User: The target is a Streptomyces anti-sigma regulatory factor (Ser/Thr protein kinase): MPFGGTAGRPALRARSRPPLRRTDFALPARAESVAKARRLVRGLLAGWGADEETCDTAALVVSELFTNTVVHTGSGSVVCELREETGSTAREGTPLRLEVCGRRPGPPTCPAPRTRLPQEEHGRGLLLVEAVSEAWGIRDVRGCGWSVWARLPAAAAER

The starting antibody Fv, with each chain numbered sequentially, is: VH: EVKLVESGGGLVQPGGSRKLSCAASGFTFSRKRMAWVRQAPGKGPEWVAFIMYGGGRKYYADTVTGRFTISRENAKNTLYLEMSSLRSEDTAMYYCARWYISPGNYIGLDYWGQGTSVTVSS VL: DVVMTQTPLSLPVSLGDQASISCRSSQSLVSYNGNTYLHWYLQKPGQSPKLLIYKVSNRFSGVPDRFSGSGSGTDFTLKISRVEAEDLGVYFCSQEMGVEATFGGGTKLEIK

Computed backbone of the complex, before any changes:
Amino acid sequence: MPFGGTAGRPALRARSRPPLRRTDFALPARAESVAKARRLVRGLLAGWGADEETCDTAALVVSELFTNTVVHTGSGSVVCELREETGSTAREGTPLRLEVCGRRPGPPTCPAPRTRLPQEEHGRGLLLVEAVSEAWGIRDVRGCGWSVWARLPAAAAER
Amino acid sequence: EVKLVESGGGLVQPGGSRKLSCAASGFTFSRKRMAWVRQAPGKGPEWVAFIMYGGGRKYYADTVTGRFTISRENAKNTLYLEMSSLRSEDTAMYYCARWYISPGNYIGLDYWGQGTSVTVSS
Amino acid sequence: DVVMTQTPLSLPVSLGDQASISCRSSQSLVSYNGNTYLHWYLQKPGQSPKLLIYKVSNRFSGVPDRFSGSGSGTDFTLKISRVEAEDLGVYFCSQEMGVEATFGGGTKLEIK
């Protein structure tokens, strides 16, 4: 039986999981794109109702990861994915995952994943990512080498 | 207003132990990374330890690794530093500090408590 | 590891004088995002350090405009255009580009 007019009982609605939001965008792999990446991330998170600290942290991280990708890969464009994730405890809000991947010009088929890690390239920007993220890591991306991801704390803006 | 109040210091013999506490108020403690910083008399501050707001990831200066443990109780708005195997070199004022991010503006330790003194002497 | 070196160690001044304090880092403090995470703190006698200048040149809330910071790369300067009695104390520079903060040894601003 559907939850007609009484389906909105507070306990059931309070326990339902809202859809996890996700978006991505791609920008040219150039230093000039970093400011736009920051603005896009802020705008997306503000539209999702995130508080200012969440937006600030995400903008910092996308700047570091985007620039790392531009400096250390031969990519033609950079894809940034932002998504909500299920929290690890009942007390945590909905954490955010920000993932940044360079894409080479030409066909999407890539050679076997490179084994070099961003930390092994002595990037000072990753110190900040480590300091602000709940977790971060490197993921093998099918058809495209490595992406760098970060899981960030998040909270909704108060009204 | 942000307040950080440290306690638990005092005189300790070499090899002894101490547990410092820091009571936090005026901000959402569970959303902030926290640090301990110490300052020996006449010297600059020295970072000691750093903890993520979830309490899972912890970082220590080489000078204290294996002897000090940072922890937090978010429900009590309290940060801790457990110190063991204390040495005369650990004599310092110990500060609790909030690690803060402001986008494009500031990253670092924006508010410090008044400190609690630990003296390691026989 | 980053080493922060301040000069002078002691800076005697008369009230109303201009003061200038130098800080050098062993490595560039510029991050990938283009920001330089070099900060200045003032520690007045009997108090904890208080943030004064962040990211080289930005005054923290409530800091008078007689304080200014400048520099780039590895060389940084804090200037006080007209020293007042409330400015006396020890000034520290720091780099805070990760979990580990590194501080200079301090410059004591005192009456002479």

Model: All structures and binding changes here are computed predictions, not experimental observations.

User: What does heavy I101L + light G98E do?

Model: Heavy I101, in CDR-H3, rests against target T57 and V132; light G98, in CDR-L3, grazes target L127, L128 and A131. Predicted affinity is far lower, and no reliable pose emerges. A charge beside that hydrophobic patch may be costly, though neither mutation is isolated.

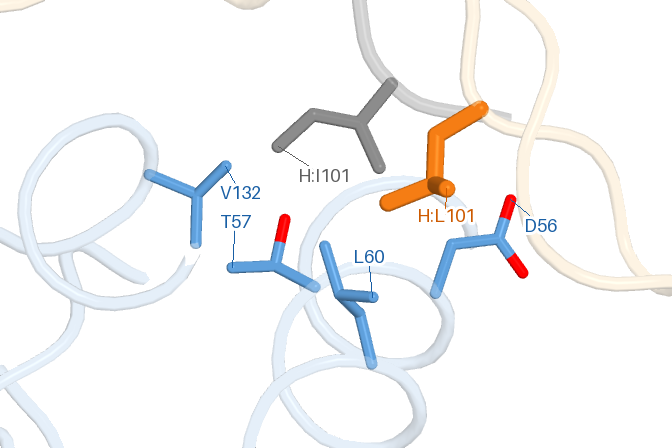
Heavy I101L near target T57 and V132, with old side chains gray, new ones orange and target residues blue. Throughout, dashed lines are the polar contacts of just the one model drawn; the text counts only contacts that most of the models share.

User: And heavy I101Y + light S31K?

Model: Alongside the same isoleucine, this changes light S31 in CDR-L1, which skims target E64 and L128. The pair is predicted to diminish binding greatly. The pose is too uncertain to read contacts, so crowding by the larger side chains is only a guess.

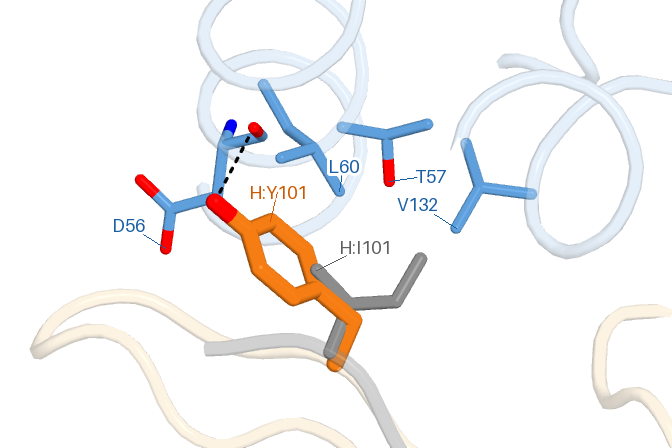
Heavy I101Y near target T57 and V132.

User: What about heavy P103Q + light N33A?

Model: Heavy P103 brushes target R42 and D56, while light N33 hydrogen-bonds to target E64. This design is predicted to boost binding and becomes the incumbent. Light A33 keeps only faint contact, but the heavy Q103 backbone bonds to target D56, and heavy M52 reaches target V132. Removing proline frees a backbone NH and may let CDR-H3 resettle, although either mutation could be responsible.

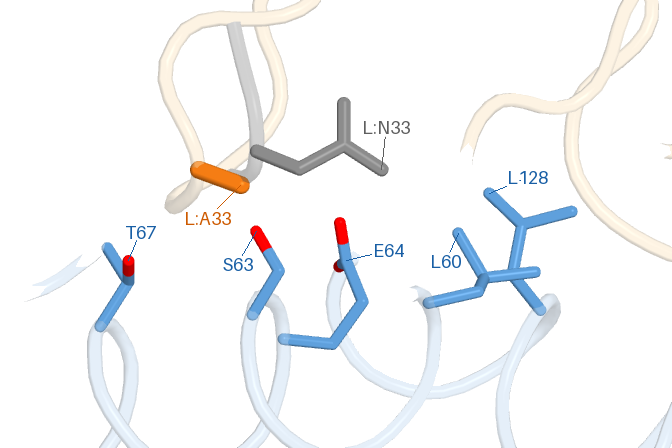
Light N33A near target S63, E64 and T67.

User: How does heavy G104P + Y106W compare?

Model: Heavy G104 lies loosely along the target's R38 and D56 region, and heavy Y106 meets target L128. Predicted affinity is about the same. Neither replacement holds a contact and the heavy Q103 bond disappears, but heavy I107 regains target L128, perhaps compensating.

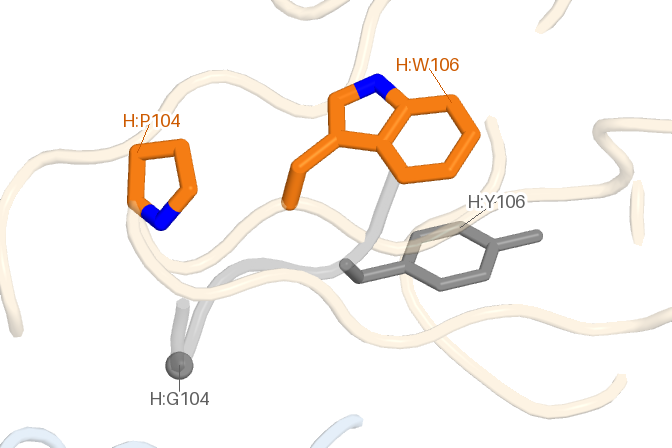
Heavy G104P + Y106W, with the old binder overlaid on the new pose and no target residue close enough to draw.

User: Heavy Y53T + G55R, in CDR-H2?

Model: Heavy Y53 leans on target E53 and P153; heavy G55 has no stable partner. Predicted binding hardly moves. Neither new residue engages, and heavy R57 loses its salt bridge to target E130, suggesting these contacts are dispensable.

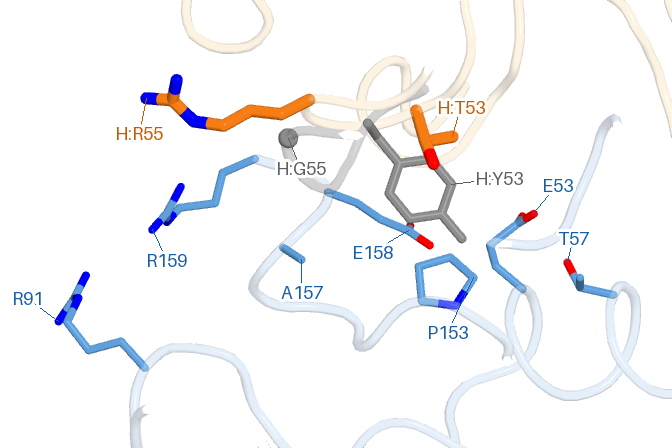
Heavy Y53T + G55R near target E53, R91 and P153.

User: What happens with heavy R33S + R57K?

Model: Heavy R33, in CDR-H1, pairs with target E53 and bonds to the target's A131 and V132 backbone. Heavy R57 pairs with target E130 and bonds to the target's E134 backbone. Predicted affinity is essentially unchanged. Heavy S33 disengages, but heavy K57 bonds to the backbone of target E130 and S133, and heavy Y53 to that of target V132, possibly offsetting the loss.

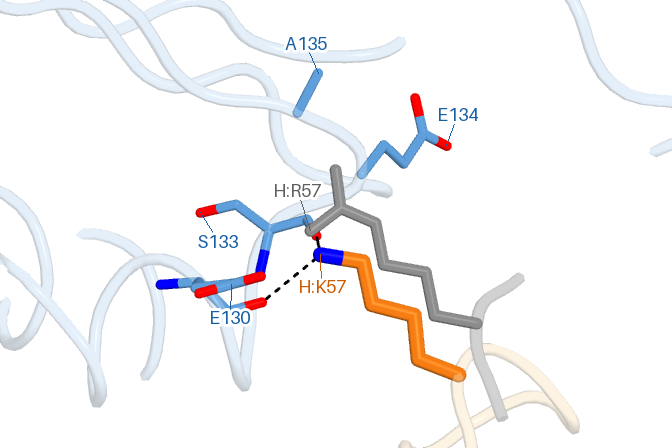
Heavy R57K near target E130, S133 and E134.

User: And heavy G104L + light N35Y?

Model: Heavy G104 sits close to target D56, A59 and L60, and light N35 grazes target E64. The design is predicted to diminish binding. Heavy L104 finds no steady partner, light Y35 only brushes target R38 and E64, and heavy M52 leaves target V132. The added bulk may shift the antibody.

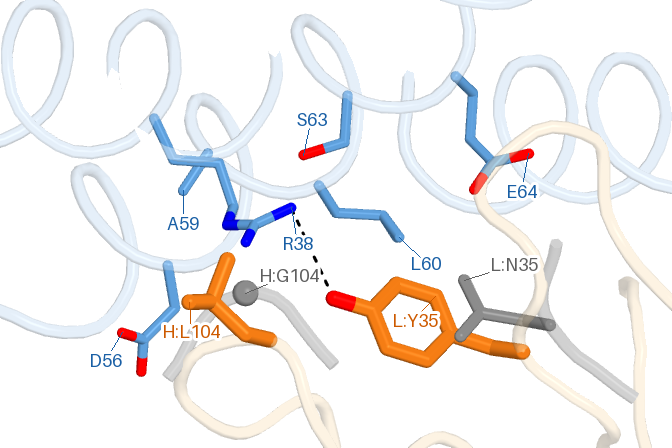
Heavy G104L + light N35Y near target R38, D56 and E64.

User: What about heavy I101L + light G98F?

Model: In the incumbent, heavy I101 contacts target D56 and L60, while light G98 skims target L127, L128 and A131. Predicted affinity is lower. Heavy L101 adds target T57 and light F98 meets target L127 and A131, so the contacts don't explain the decline. The loop may need glycine's flexibility.

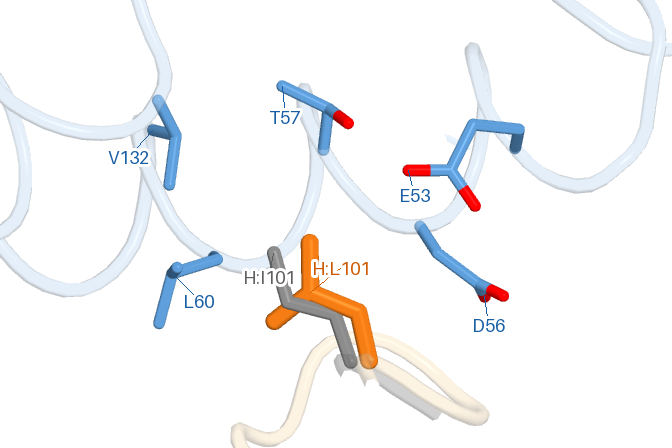
Heavy I101L near target D56, T57 and L60.

User: Heavy G55D + I101V?

Model: Heavy G55 is unengaged, and heavy I101 lies against target D56 and L60. No real change in binding is predicted. Heavy V101 keeps those contacts, so a smaller branched side chain seems sufficient. Heavy D55 only skims target E134.

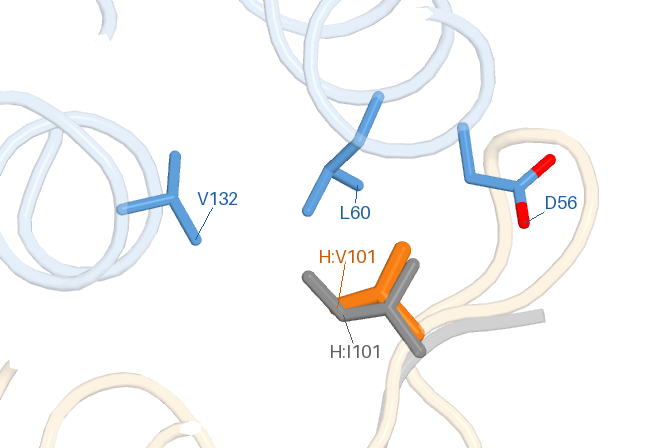
Heavy I101V near target D56, L60 and V132.

User: How about heavy Y100T + light M97L?

Model: Heavy Y100 has no lasting target contact; light M97 rests against target R124. Predicted affinity is higher, making this the incumbent. Heavy T100 remains unengaged and light L97 keeps the same partner, but light S31 and the light Y32 backbone now bond to target E64. The benefit may come indirectly, through better seating of CDR-L1.

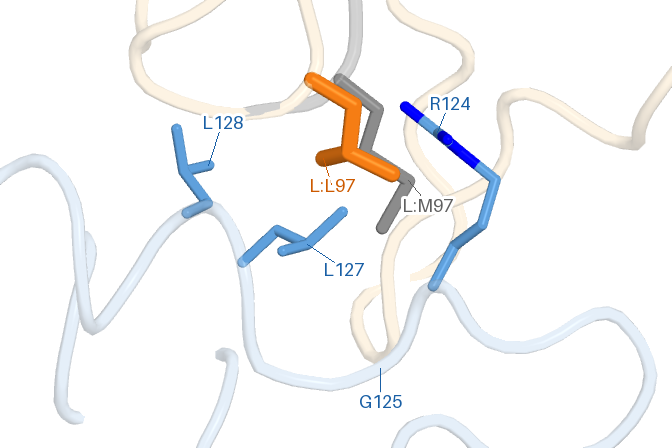
Light M97L near target R124, L127 and L128.

User: And heavy Y59T + light V30M?

Model: Heavy Y59 brushes target E130, and light V30 has no regular partner. Predicted affinity stays level. Neither replacement engages the target, so little seems lost or gained.

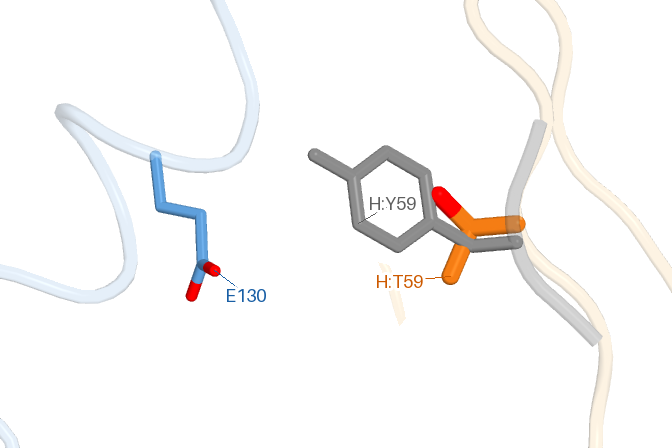
Heavy Y59T near target E130.

User: What does heavy G56N + light S31F do?

Model: Heavy G56 grazes target E134, while light S31 hydrogen-bonds to target E64. Together the mutations are predicted to diminish binding. Heavy N56 skims target R91. Light F31 gives up the bond and lies against target R124, which loses light Q95 and L97. The ring may displace those more useful partners.

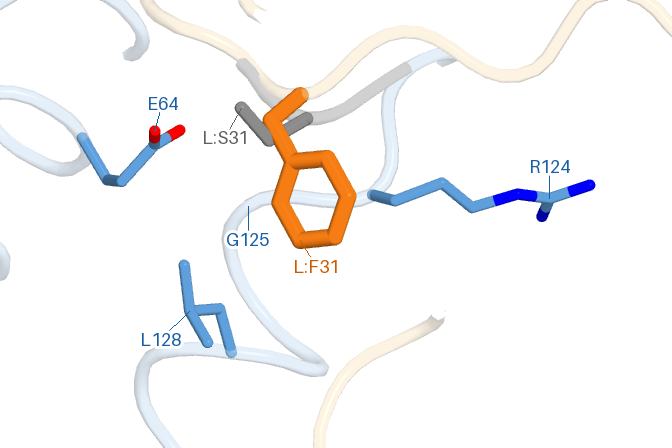
Light S31F near target E64 and R124.

User: Heavy Q103P + light A33D?

Model: The heavy Q103 backbone bonds to target R38 and D56; light A33 nestles against target S63 and E64. Predicted affinity is much lower. Light D33 puts a negative charge beside target E64, while heavy P103 loses those backbone bonds and meets target E52 instead. Heavy G104 also releases target R38. Repulsion and a reshaped CDR-H3 could both contribute.

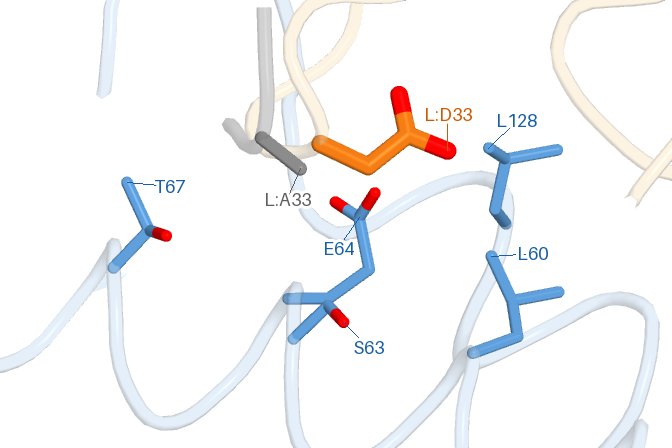
Light A33D near target S63 and E64.

User: What about heavy G104F + light L29N?

Model: Heavy G104 now bonds through its backbone to target R38 and D56, and light L29 skims target R124. This pair is predicted to diminish binding. Light N29 still skims that arginine, but heavy F104 disengages and heavy Q103 loses target R38. As with leucine, a large side chain here may prevent the loop's close approach.

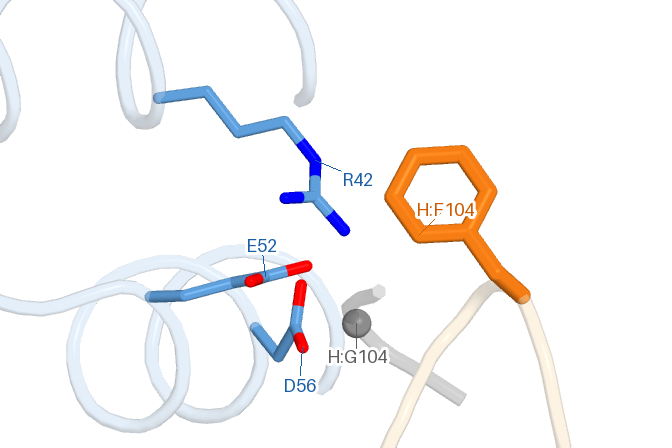
Heavy G104F near target R42, E52 and D56, with the old binder overlaid on the new pose.

User: And heavy R57K + N105D?

Model: Heavy R57 lies against target E134 and bonds to its backbone; heavy N105 brushes target R38 and L60. The design is predicted to boost binding and takes over as incumbent. Heavy K57 stays against target E134 without the bond, and heavy D105 only grazes target L60. Elsewhere, light Y32 gains target V71 and light L97 replaces heavy W99 at target L128. That repacking may help, but the mutated residues' own contacts don't explain the gain.

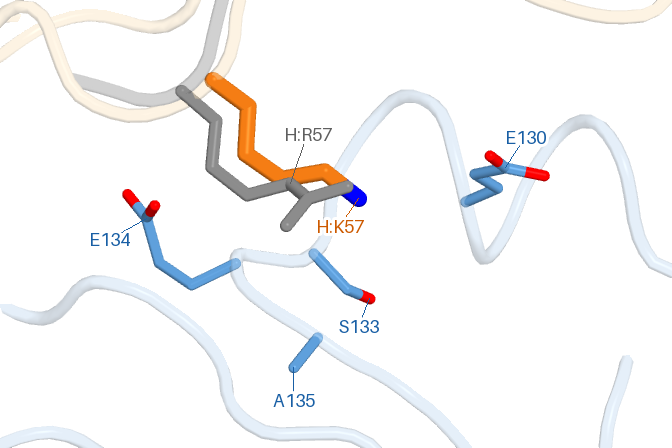
Heavy R57K near target E130 and E134.

User: How does heavy G54Q + I101L fare?

Model: Heavy G54 skims target R91, and heavy I101 contacts target D56, T57, L60 and V132. Predicted affinity is about equal. Heavy Q54 is unengaged, heavy L101 loses only target L60, and heavy K57 pairs with target E130. Leucine seems tolerable here, which points toward the light G98 mutations in its earlier pairings, though the backgrounds differ.

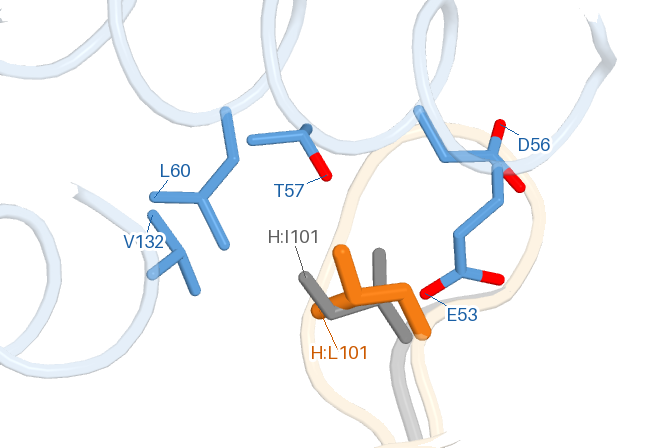
Heavy I101L near target D56, T57, L60 and V132.

User: Which design is best overall?

Model: The incumbent, carrying heavy R57K + Y100T + P103Q + N105D and light N33A + M97L. Its predicted affinity is far higher than the starting antibody's, and its modelled interface is confident. Its sequence is: VH: EVKLVESGGGLVQPGGSRKLSCAASGFTFSRKRMAWVRQAPGKGPEWVAFIMYGGGKKYYADTVTGRFTISRENAKNTLYLEMSSLRSEDTAMYYCARWTISQGDYIGLDYWGQGTSVTVSS VL: DVVMTQTPLSLPVSLGDQASISCRSSQSLVSYAGNTYLHWYLQKPGQSPKLLIYKVSNRFSGVPDRFSGSGSGTDFTLKISRVEAEDLGVYFCSQELGVEATFGGGTKLEIK

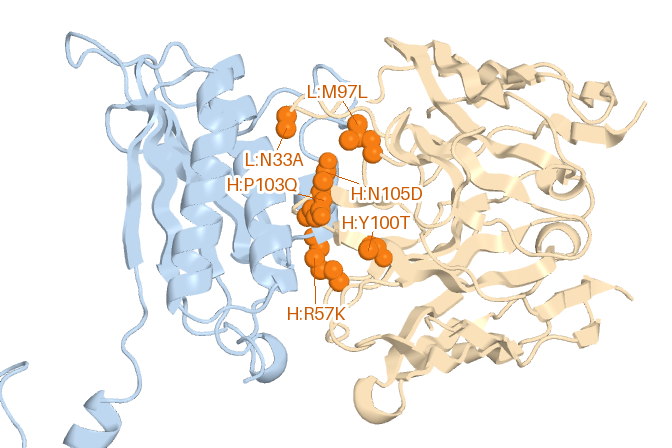
The final complex, with the target pale blue, the binder pale orange and changed side chains as orange spheres.

User: What does this target want from a binder?

Model: The predictions favor a medium aliphatic side chain at heavy 101, against target T57, L60 and V132, and a CDR-H3 backbone free to bond with target R38 and D56, as with heavy Q103 and G104. Around target E64, they favor small, uncharged residues at light 31 and 33, flanking light Y32, whose ring contacts target T67, N68, V71 and H72.

Hydrophobic heavy W99 and Y106 and light Y37, L97 and V99 cover the target's L128, A131 and V132 patch. Basic heavy R31, K32 and R33 face target D51 and E53, though heavy R33 and several CDR-H2 side chains appear replaceable.

The predictions disfavor acid at light 33, proline at heavy 103, and large side chains at heavy 104, light 31 or light 98. Since every mutation comes paired with another, these preferences remain inferences.